User: The target is a xylose isomerase-like TIM barrel domain-containing protein from Sphingomonadales. Its site poses a chemical problem: oily side chains, many of them on loops, lie among charged ones, so a minibinder has to cover the first kind without burying the second unpaired.

Target sequence: MRKLALHQITMTEGGPDNLVRFAAETGLDGVCLFTSTPLDANGRDMFPVVDPTAAPSFKRLLRHHDVRIINAEYFPVMAELDVAQYLPGISLAAKLGAKRVVTHIHESAKPRAEDQLTKLCTIALDHELEVGLEFTGFAAGCNSLANAIALHDRVDQPNLKIAIDALHLFRTGGTLEQLQAIDPATIGYAQLCDGPDFRLSKNYLDEAMNRMIPGEGVFPLKKMVALLGPHVDIDIEVPNFANPARSSAKPWAQRAVTGSRYLFD

Starting binder sequence: ESEILEELEELHEAMSRVMSMDPDDAEEELEELKEQLNELFEEIREPDDEEAPKLQELFFMLLFFFMFVKIEIRERRRDDDDD

This is the structural model for those sequences.
Amino acid sequence: MRKLALHQITMTEGGPDNLVRFAAETGLDGVCLFTSTPLDANGRDMFPVVDPTAAPSFKRLLRHHDVRIINAEYFPVMAELDVAQYLPGISLAAKLGAKRVVTHIHESAKPRAEDQLTKLCTIALDHELEVGLEFTGFAAGCNSLANAIALHDRVDQPNLKIAIDALHLFRTGGTLEQLQAIDPATIGYAQLCDGPDFRLSKNYLDEAMNRMIPGEGVFPLKKMVALLGPHVDIDIEVPNFANPARSSAKPWAQRAVTGSRYLFD
Amino acid sequence: ESEILEELEELHEAMSRVMSMDPDDAEEELEELKEQLNELFEEIREPDDEEAPKLQELFFMLLFFFMFVKIEIRERRRDDDDD
């Protein structure tokens, strides 16, 4: 049975500890969470990250609940940053037992994008981690399924896998036919959400921050999941930043989990 | 292009100011800032401007900052309610 995980952005309330407890309460196999984020002007992480000094106690929490870290976020290839700078976040991901680290390719210069992605894969491999290549319409260096396949093949690293985020797949013109044509071993994980339509949208940014519950939109999610190999982990990523500040995220996150489970019956 | 950079900086400053606002006012302001983010994104994803990829990178960082501010306002309101 493939692993089912909840992404931290779906439920940020109470930080990483609460994410793990909620995943356990809802019967999930894992979580996807940040071990590296951009810093604000005051040096604060933009998402709650497990303090490295708290890693031993966080590992005990994971073991206690039988919850694993599937994906560690966020390690983009950027125009002016060297991926070696991600070593602390990659090291933390490895210490916590994550399966892979996730990247987006913002660098549009192909030689540099390929060199930096190769370097990221080498660093990750030294830590026994996979690298998940997530294409998005927001990332000029890798903004479609076709571009992700081409980049994967040119970089040709043994631990590099393609990530299929449903929103980014269908809103950038990806199709089930394209997905079916890919060697299933190339895909490492998929991210579930739903959406109101296909191809590019003038509301793409808002849709990315406020995703639809699986089953409530028009994405062919059952067919998508059926085309993925049994090794492909599932990450429930359904942010809802429009939710009022006074409302708990737990009811929304529960709906996201419930909707996603119906795709596997 | 330098106009878009100025807009990105202005949005960053506006989001920073929201951190000091009353939570109810902050929620309203963040909704307006979100609309401005949507409009700005439409400007920078137009076909092949030589600087568009760099501007998209900076925009993505600003998007992360927006999500950070949203989370912080939510956490501060919860702390106030718990008192």
């Amino acid at each position: 049975m493939r692993k089912l995980a909840l992404h931290q952005i779906t439920m940020t309330e109470g930080g990483p500890d609460n994410l793990v407890r909620f995943a356990a309460e809802t019967g999930l196999d894992g979580v996807c969470l940040f071990t590296s984020t951009p810093l604000d002007a005051n040096g604060r992480d933009m998402f709650p990250v497990v303090d490295p000094t708290a890693a031993p106690s966080f590992k005990r929490l994971l073991r206690h609940h039988d919850v694993r870290i599937i994906n560690a976020e966020y390690f983009p290839v950027m125009a002016e940053l060297d991926v070696a700078q991600y070593l602390p976040g990659i090291s933390l991901a490895a210490k916590l037992g994550a399966k892979r680290v996730v990247t987006h390719i913002h660098e549009s210069a192909k030689p540099r994008a390929e060199d930096q992605l190769t370097k990221l894969c080498t660093i990750a491999l030294d830590h026994e981690l996979e690298v998940g290549l997530e294409f998005t319409g927001f990332a000029a260096g890798c903004n479609s399924l076709a571009n992700a396949i081409a980049l994967h093949d040119r970089v040709d690293q043994p631990n590099l896998k393609i990530a299929i985020d449903a929103l980014h797949l269908f809103r950038t013109g990806g199709t089930l036919e394209q997905l079916q044509a890919i060697d299933p071993a190339t895909i490492g994980y998929a991210q579930l959400c739903d959406g109101p339509d296909f191809r590019l949208s003038k509301n793409y940014l808002d849709e990315a921050m406020n995703r639809m519950i699986p089953g409530e939109g028009v994405f062919p999610l059952k067919k998508m999941v059926a085309l993925l190999g049994p090794h492909v982990d599932i990450d429930i990523e359904v942010p809802n930043f429009a939710n009022p500040a006074r409302s708990s995220a737990k009811p929304w996150a529960q709906r996201a989990v419930t909707g996603s489970r119906y795709l596997f019956d | 292009e330098s106009e878009i950079l100025e807009e990105l900086e202005e949005l960053h400053e506006a989001m920073s100011r929201v951190m000091s606002m009353d939570p109810d006012d902050a929620e309203e302001e963040l909704e307006e800032l979100k609309e401005q983010l949507n409009e700005l994104f439409e400007e920078i994803r137009e076909p092949d401007d030589e600087e568009a990829p760099k501007l998209q990178e900076l925009f993505f960082m600003l998007l992360f900052f927006f999500m950070f501010v949203k989370i912080e306002i939510r956490e501060r309101r919860r702390d106030d309610d718990d008192d």

How do they meet?

Expert: All the structures and outcomes here are computed rather than measured, and may be mistaken. The binder's third helix lies across target loop residues such as Met46, Phe47, Tyr74, Phe138 and Phe241, and also reaches the target's helical Leu205 and Met209. The binder's second helix runs alongside. Each step makes substitutions in the binder and is compared with the parent, the best design up to that point.

User: In the third helix, Lys70 rests against target Phe241 and hydrogen-bonds to its backbone, while Glu75 grazes target Glu13 and Gly14. Is binding impaired by glutamine in place of both?

Expert: Yes, it is predicted to be impaired, so the parent stays. The variant has no reliable placement on the target. Losing the lysine's hydrogen bond is a plausible cause, though the two effects cannot be separated.

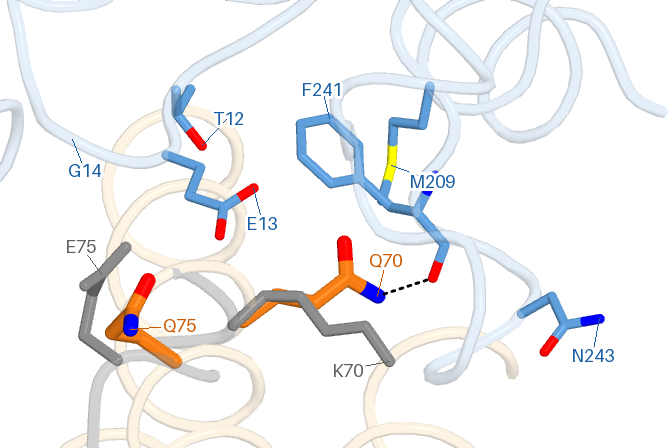
Glutamine in place of Lys70 and Glu75 near target Glu13 and Phe241, with old side chains gray, new ones orange and target residues blue. Each close-up shows one of several predicted models, with close polar atoms joined by dashes; the text goes by what most predictions agree on, which may be fewer bonds.

User: Asp24, in the second helix, forms a salt bridge with target Arg246. Ile71, in the third, touches target Thr12, Phe47 and Phe241. Rate tryptophan in place of Asp24, with serine in place of Ile71, as positive, negative or null for affinity.

Expert: Null, most likely, on the prediction, and neither is kept. The tryptophan finds no lasting partner, while the serine hydrogen-bonds to target Thr12. That bond, and a new one from binder Arg74 to the backbone of target Asn240, may offset the losses.

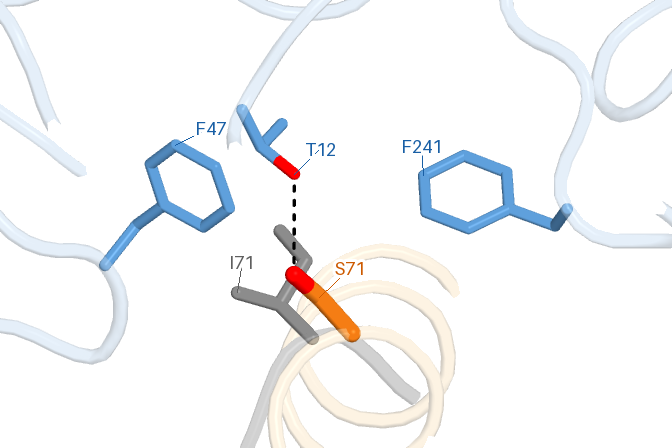
Serine in place of Ile71, with target Thr12, Phe47 and Phe241.

User: Glu42, in the second helix, only brushes target Lys202. Assess whether aspartate in its place damages binding.

Expert: It doesn't; predicted binding is stable, and the parent stays. The shorter acid makes no persistent contact, which suggests that the original touch contributes little.

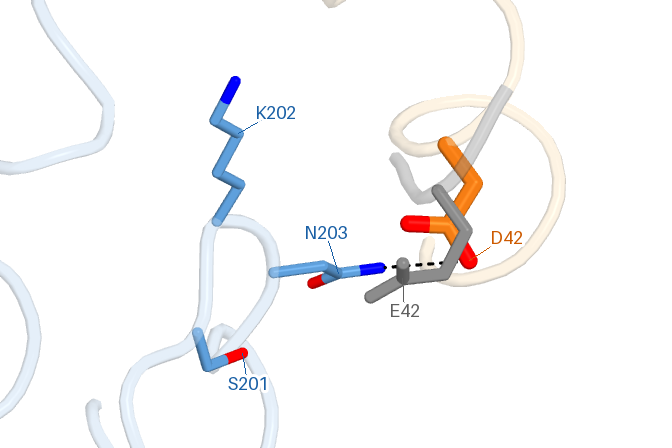
Aspartate in place of Glu42, near target Lys202.

User: Phe65, in the third helix, leans on target Met46. Would tyrosine in its place be worth keeping?

Expert: Yes, predicted binding improves greatly, and this becomes the parent. Tyrosine leans on the same methionine, so the contacts don't explain the gain. Its hydroxyl may suit a partly exposed position while its ring preserves the packing.

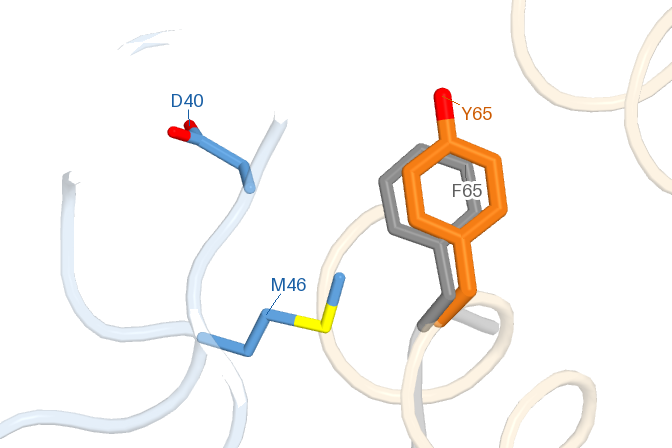
Tyrosine in place of Phe65, with target Asp40 and Met46.

User: On the same helix, Phe59 contacts target Leu205, and Phe68 contacts target Met46. Is a variant with tyrosine in place of Phe59 and glutamate in place of Phe68 a stronger binder than the parent?

Expert: No, it is predicted to be far weaker and is dropped. No dependable bound structure emerges. Trading a ring for a charge beside the target's methionine could be costly, although the tyrosine may share the blame.

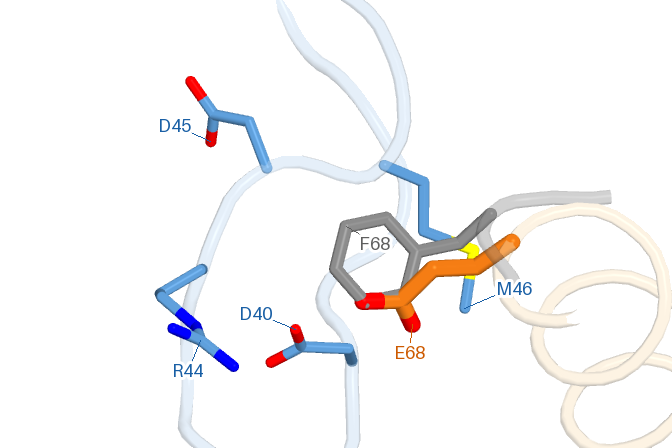
Glutamate in place of Phe68, near target Asp40, Arg44, Asp45 and Met46.

User: Leu37, in the second helix, just reaches target Leu205, and Phe68 still meets target Met46. Is binding impaired by phenylalanine in place of Leu37 and tyrosine in place of Phe68?

Expert: Yes, modelled binding is impaired, and the parent stays. The new phenylalanine settles against target Leu205, and the tyrosine keeps the methionine contact. Binder Phe41 loses its own contact with that leucine, so the added ring may be displacing a useful neighbour.

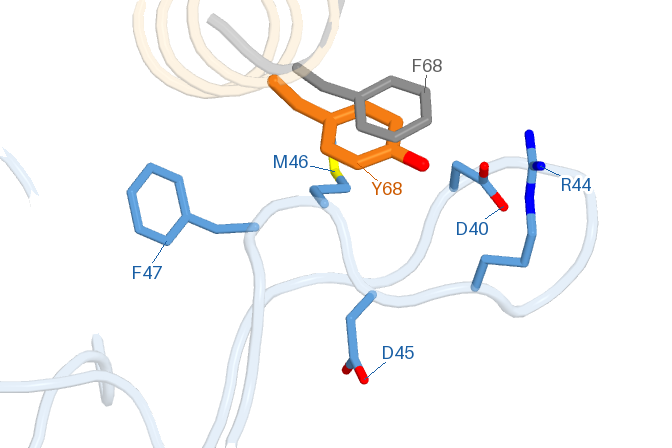
Tyrosine in place of Phe68, near target Asp40, Met46 and Phe47.

User: Glu31, in the second helix, has no regular target partner. Phe64, in the third, nestles among target Phe34, Pro38 and Tyr74. How does aspartate in place of Glu31, with lysine in place of Phe64, rate for affinity?

Expert: Negative, most likely, as computed, so both are discarded. Of those target partners, the lysine retains only Tyr74. A charged tip probably suits this nonpolar patch poorly, though the lysine is not tested alone.

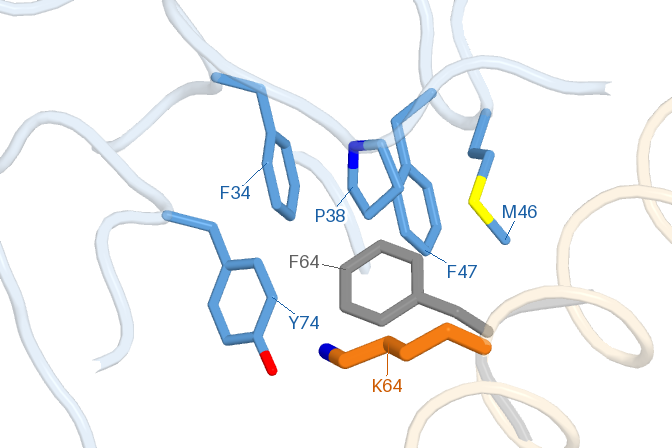
Lysine in place of Phe64, with target Phe34, Pro38 and Tyr74.

User: Phe59 and its third-helix neighbour Leu63 both touch target Leu205, and Leu63 also meets target Met209. Assess whether arginine in place of Phe59, with phenylalanine in place of Leu63, damages binding.

Expert: It does; predicted binding suffers badly, and the parent stays. The variant's position is too uncertain for reading contacts. A charge beside the target's leucine, a rigid ring in a space fitted to a smaller side chain, or both could be responsible.

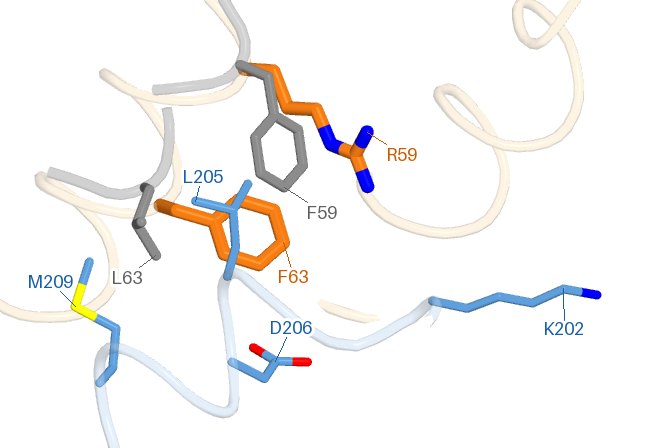
Arginine in place of Phe59 and phenylalanine in place of Leu63, near target Leu205 and Met209.

User: Phe68 lies against target Met46, and Ile71 against target Thr12, Phe47 and Phe241. Would tyrosine in place of Phe68 and methionine in place of Ile71 be worth keeping?

Expert: Yes, computed binding improves, and the pair joins the parent. Tyr68 keeps target Met46 and adds packing and a hydrogen bond with target Asp40. Met71 keeps target Thr12 and Phe47 but exchanges Phe241 for Pro48. The same tyrosine appears in an earlier losing pair, so the gain may depend on the flexible methionine or on the combination.

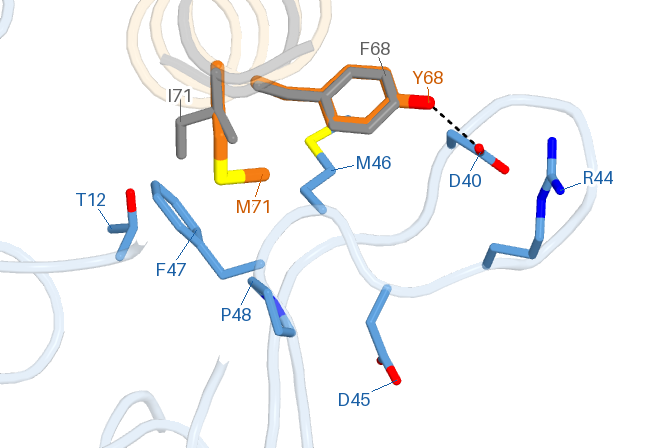
Tyrosine in place of Phe68 and methionine in place of Ile71, with target Thr12, Asp40, Met46, Phe47 and Pro48.

User: Arg74, late in the third helix, touches target Ala245. Is binding impaired by glutamate in its place?

Expert: Yes, impaired in the prediction, so arginine stays. The glutamate contacts target Arg246 and hydrogen-bonds to target Ser247. However, binder Tyr68 loses target Asp40, and binder Arg78 comes close to the like-charged target Arg246. These costs elsewhere may outweigh the new bonds.

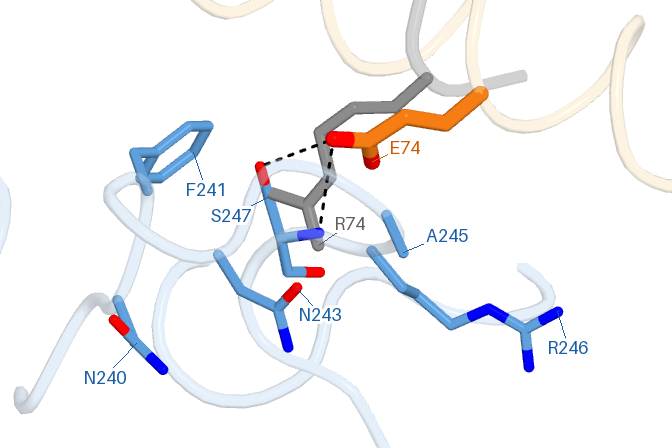
Glutamate in place of Arg74, near target Ala245, Arg246 and Ser247.

User: Tyr68 engages target Asp40 and Met46. Arg77, in the loop after the third helix, touches target Ala245 and sits near the positive target Arg246. Rate leucine in place of Tyr68 with asparagine in place of Arg77.

Expert: Strongly negative for predicted affinity, and neither is kept. This binder cannot be placed with any certainty. Leucine lacks both the ring and the hydroxyl, which may matter, but the asparagine cannot be cleared.

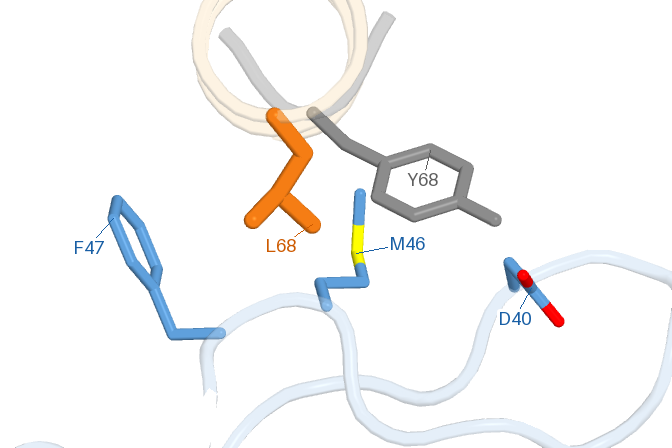
Leucine in place of Tyr68, with target Asp40, Met46 and Phe47.

User: Phe60, in the third helix, meets target Tyr74, His106 and Phe138. Phe64 now meets target Phe34, Pro38, Met46, Phe47 and Tyr74. Assess whether valine in place of Phe60 and histidine in place of Phe64 damage binding.

Expert: They don't; modelled binding is about level, and the parent stays. Valine still reaches target His106 and Phe138, and histidine reaches target Met46, Phe47 and Tyr74. Enough packing apparently survives to make neither phenylalanine indispensable.

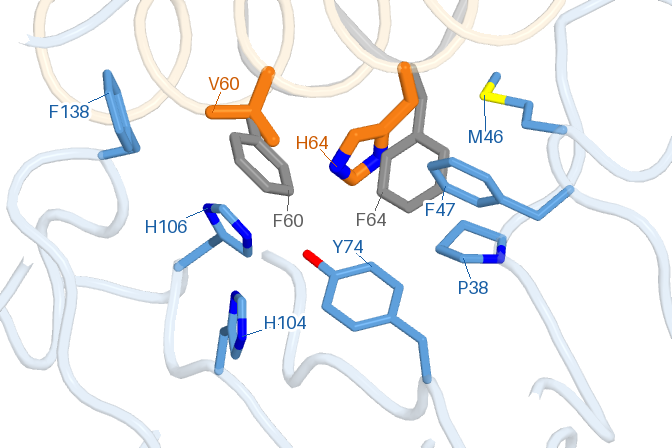
Valine in place of Phe60 and histidine in place of Phe64, with target Met46, Phe47, Tyr74, His106 and Phe138.

User: Phe64 occupies that same patch, and Met71 touches target Thr12, Phe47 and Pro48. Is a variant with asparagine in place of Phe64 and glutamate in place of Met71 stronger than the parent?

Expert: No, it is predicted to be far weaker and is dropped. Its bound arrangement is unclear. Either substitution could leave a polar group poorly satisfied against the oily surface around target Phe47.

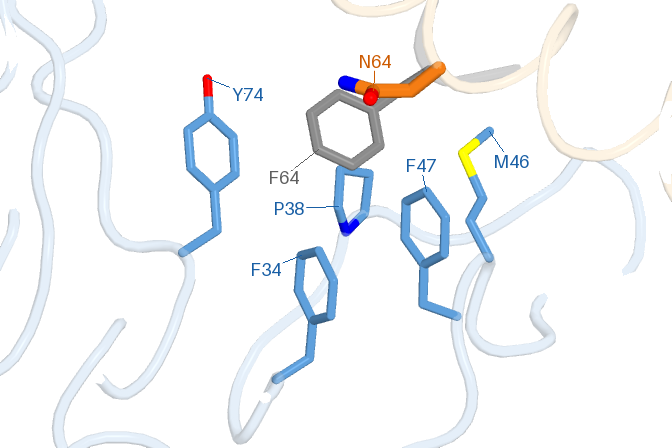
Asparagine in place of Phe64, with target Phe34, Pro38, Met46, Phe47 and Tyr74.

User: Pro53, early in the third helix, touches target Ser108 and Ala140, while Leu63 meets target Leu205 and Met209. Would tryptophan in place of Pro53 and asparagine in place of Leu63 be worth keeping?

Expert: No, computed binding declines sharply, and no trustworthy complex emerges. The bulky tryptophan may not fit, or the asparagine may be too polar for its nonpolar neighbours.

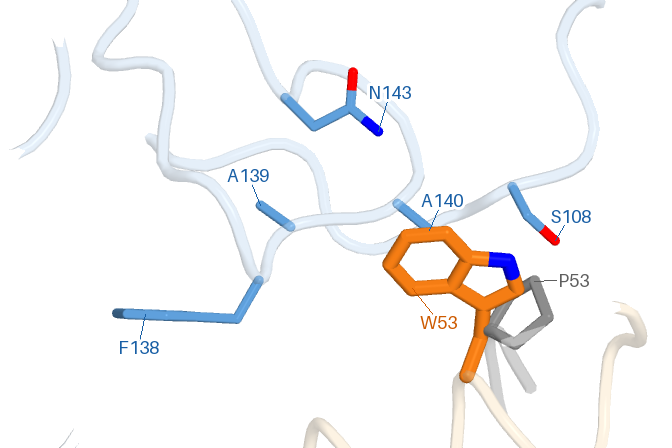
Tryptophan in place of Pro53, near target Ser108, Phe138 and Ala140.

User: Met61, in the third helix, rests on target Met78, and Arg77 on target Ala245 near Arg246. Is binding impaired by valine in place of both?

Expert: No, it is predicted to be preserved, and the parent stays. Val61 scarcely reaches target Met78, while Val77 contacts target Ala245 and Arg246. Binder Glu27 also gains contacts with target Pro244 and Ala245. Those gains and the relief of charge repulsion may balance the lost packing.

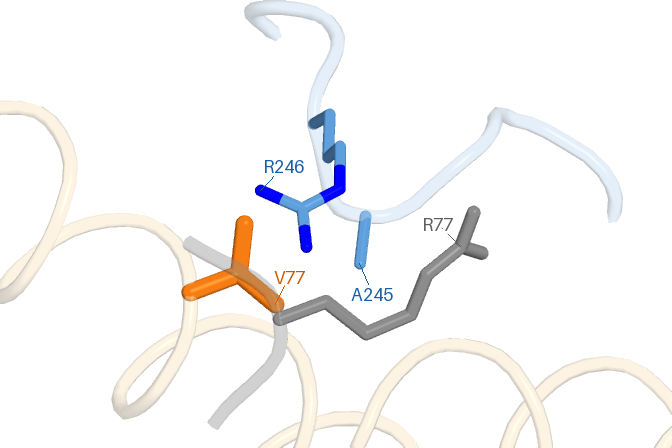
Valine in place of Arg77, with target Ala245 and Arg246.

User: Lys34, in the second helix, forms a salt bridge with target Asp206 and touches target Met209. Gln56, in the third, skims target Gly137, Phe138 and Ala140. Rate proline in place of Lys34 with tyrosine in place of Gln56.

Expert: Negative, most likely, for predicted affinity, so neither is kept. Proline loses both of the lysine's contacts, the tyrosine stays marginal, and binder Phe60 loses target Phe138. The missing salt bridge and proline's tendency to disrupt helices are plausible causes, though the tyrosine may contribute.

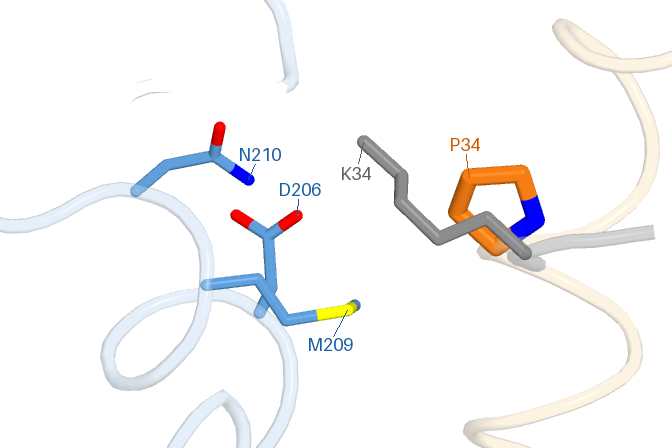
Proline in place of Lys34, near target Asp206 and Met209.

User: Leu63 still meets target Leu205 and Met209, and Phe64 target Phe34, Pro38, Met46, Phe47 and Tyr74. Assess whether methionine in place of both damages binding.

Expert: It doesn't; predicted binding improves, and both are kept. Met63 retains both partners and adds target Phe138, while Met64 keeps target Pro38, Phe47 and Tyr74. Binder Lys70 also regains its hydrogen bond to the backbone of target Phe241. Flexible nonpolar side chains may help the helix settle, but neither earns the credit alone.

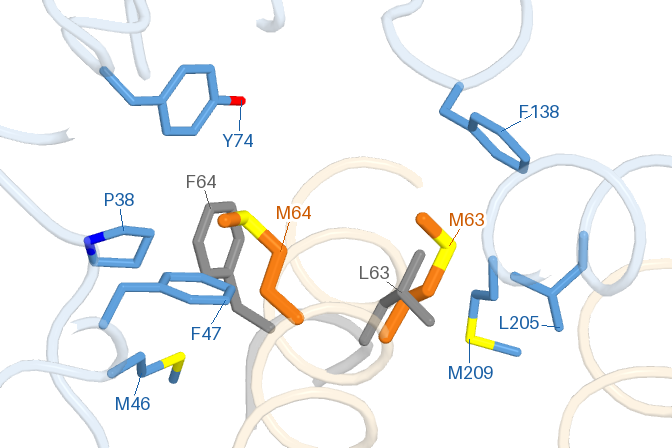
Methionine in place of Leu63 and Phe64, with target Pro38, Phe47, Tyr74, Phe138, Leu205 and Met209.

User: Which design is best overall?

Expert: That last variant, which is predicted to bind far better than the start. It carries tyrosine in place of Phe65 and Phe68, and methionine in place of Leu63, Phe64 and Ile71.

Final binder sequence: ESEILEELEELHEAMSRVMSMDPDDAEEELEELKEQLNELFEEIREPDDEEAPKLQELFFMLMMYFMYVKMEIRERRRDDDDD

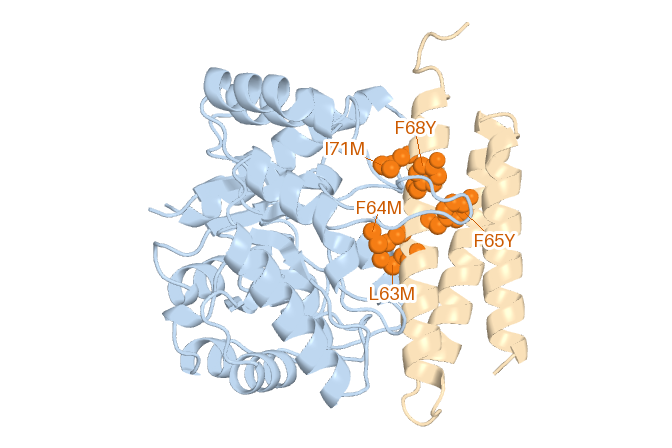
The final complex, with the target pale blue, the binder pale orange and side chains that differ from the start as orange spheres.

User: What does this target want from a binder?

Expert: The predictions favor a largely nonpolar face on the binder's third helix. Flexible methionines suit position 63, against target Phe138, Leu205 and Met209, and positions 64 and 71, around target Phe47. Tyrosines suit positions 65 and 68 beside target Met46, with the clearest evidence for 65. Binder Phe59 and Phe60 extend that face, although valine at 60 is tolerated together with histidine at 64.

Around the edge, the predictions favor keeping binder Lys34 by target Asp206, binder Lys70 by target Phe241, and arginine over glutamate at binder position 74. They disfavor charged or small polar side chains at 59, 63, 64 and 68, losing the ring at 68, bulky rings at 37, 53 and 63, and proline at 34. These warnings all come from paired substitutions, so each is an inference.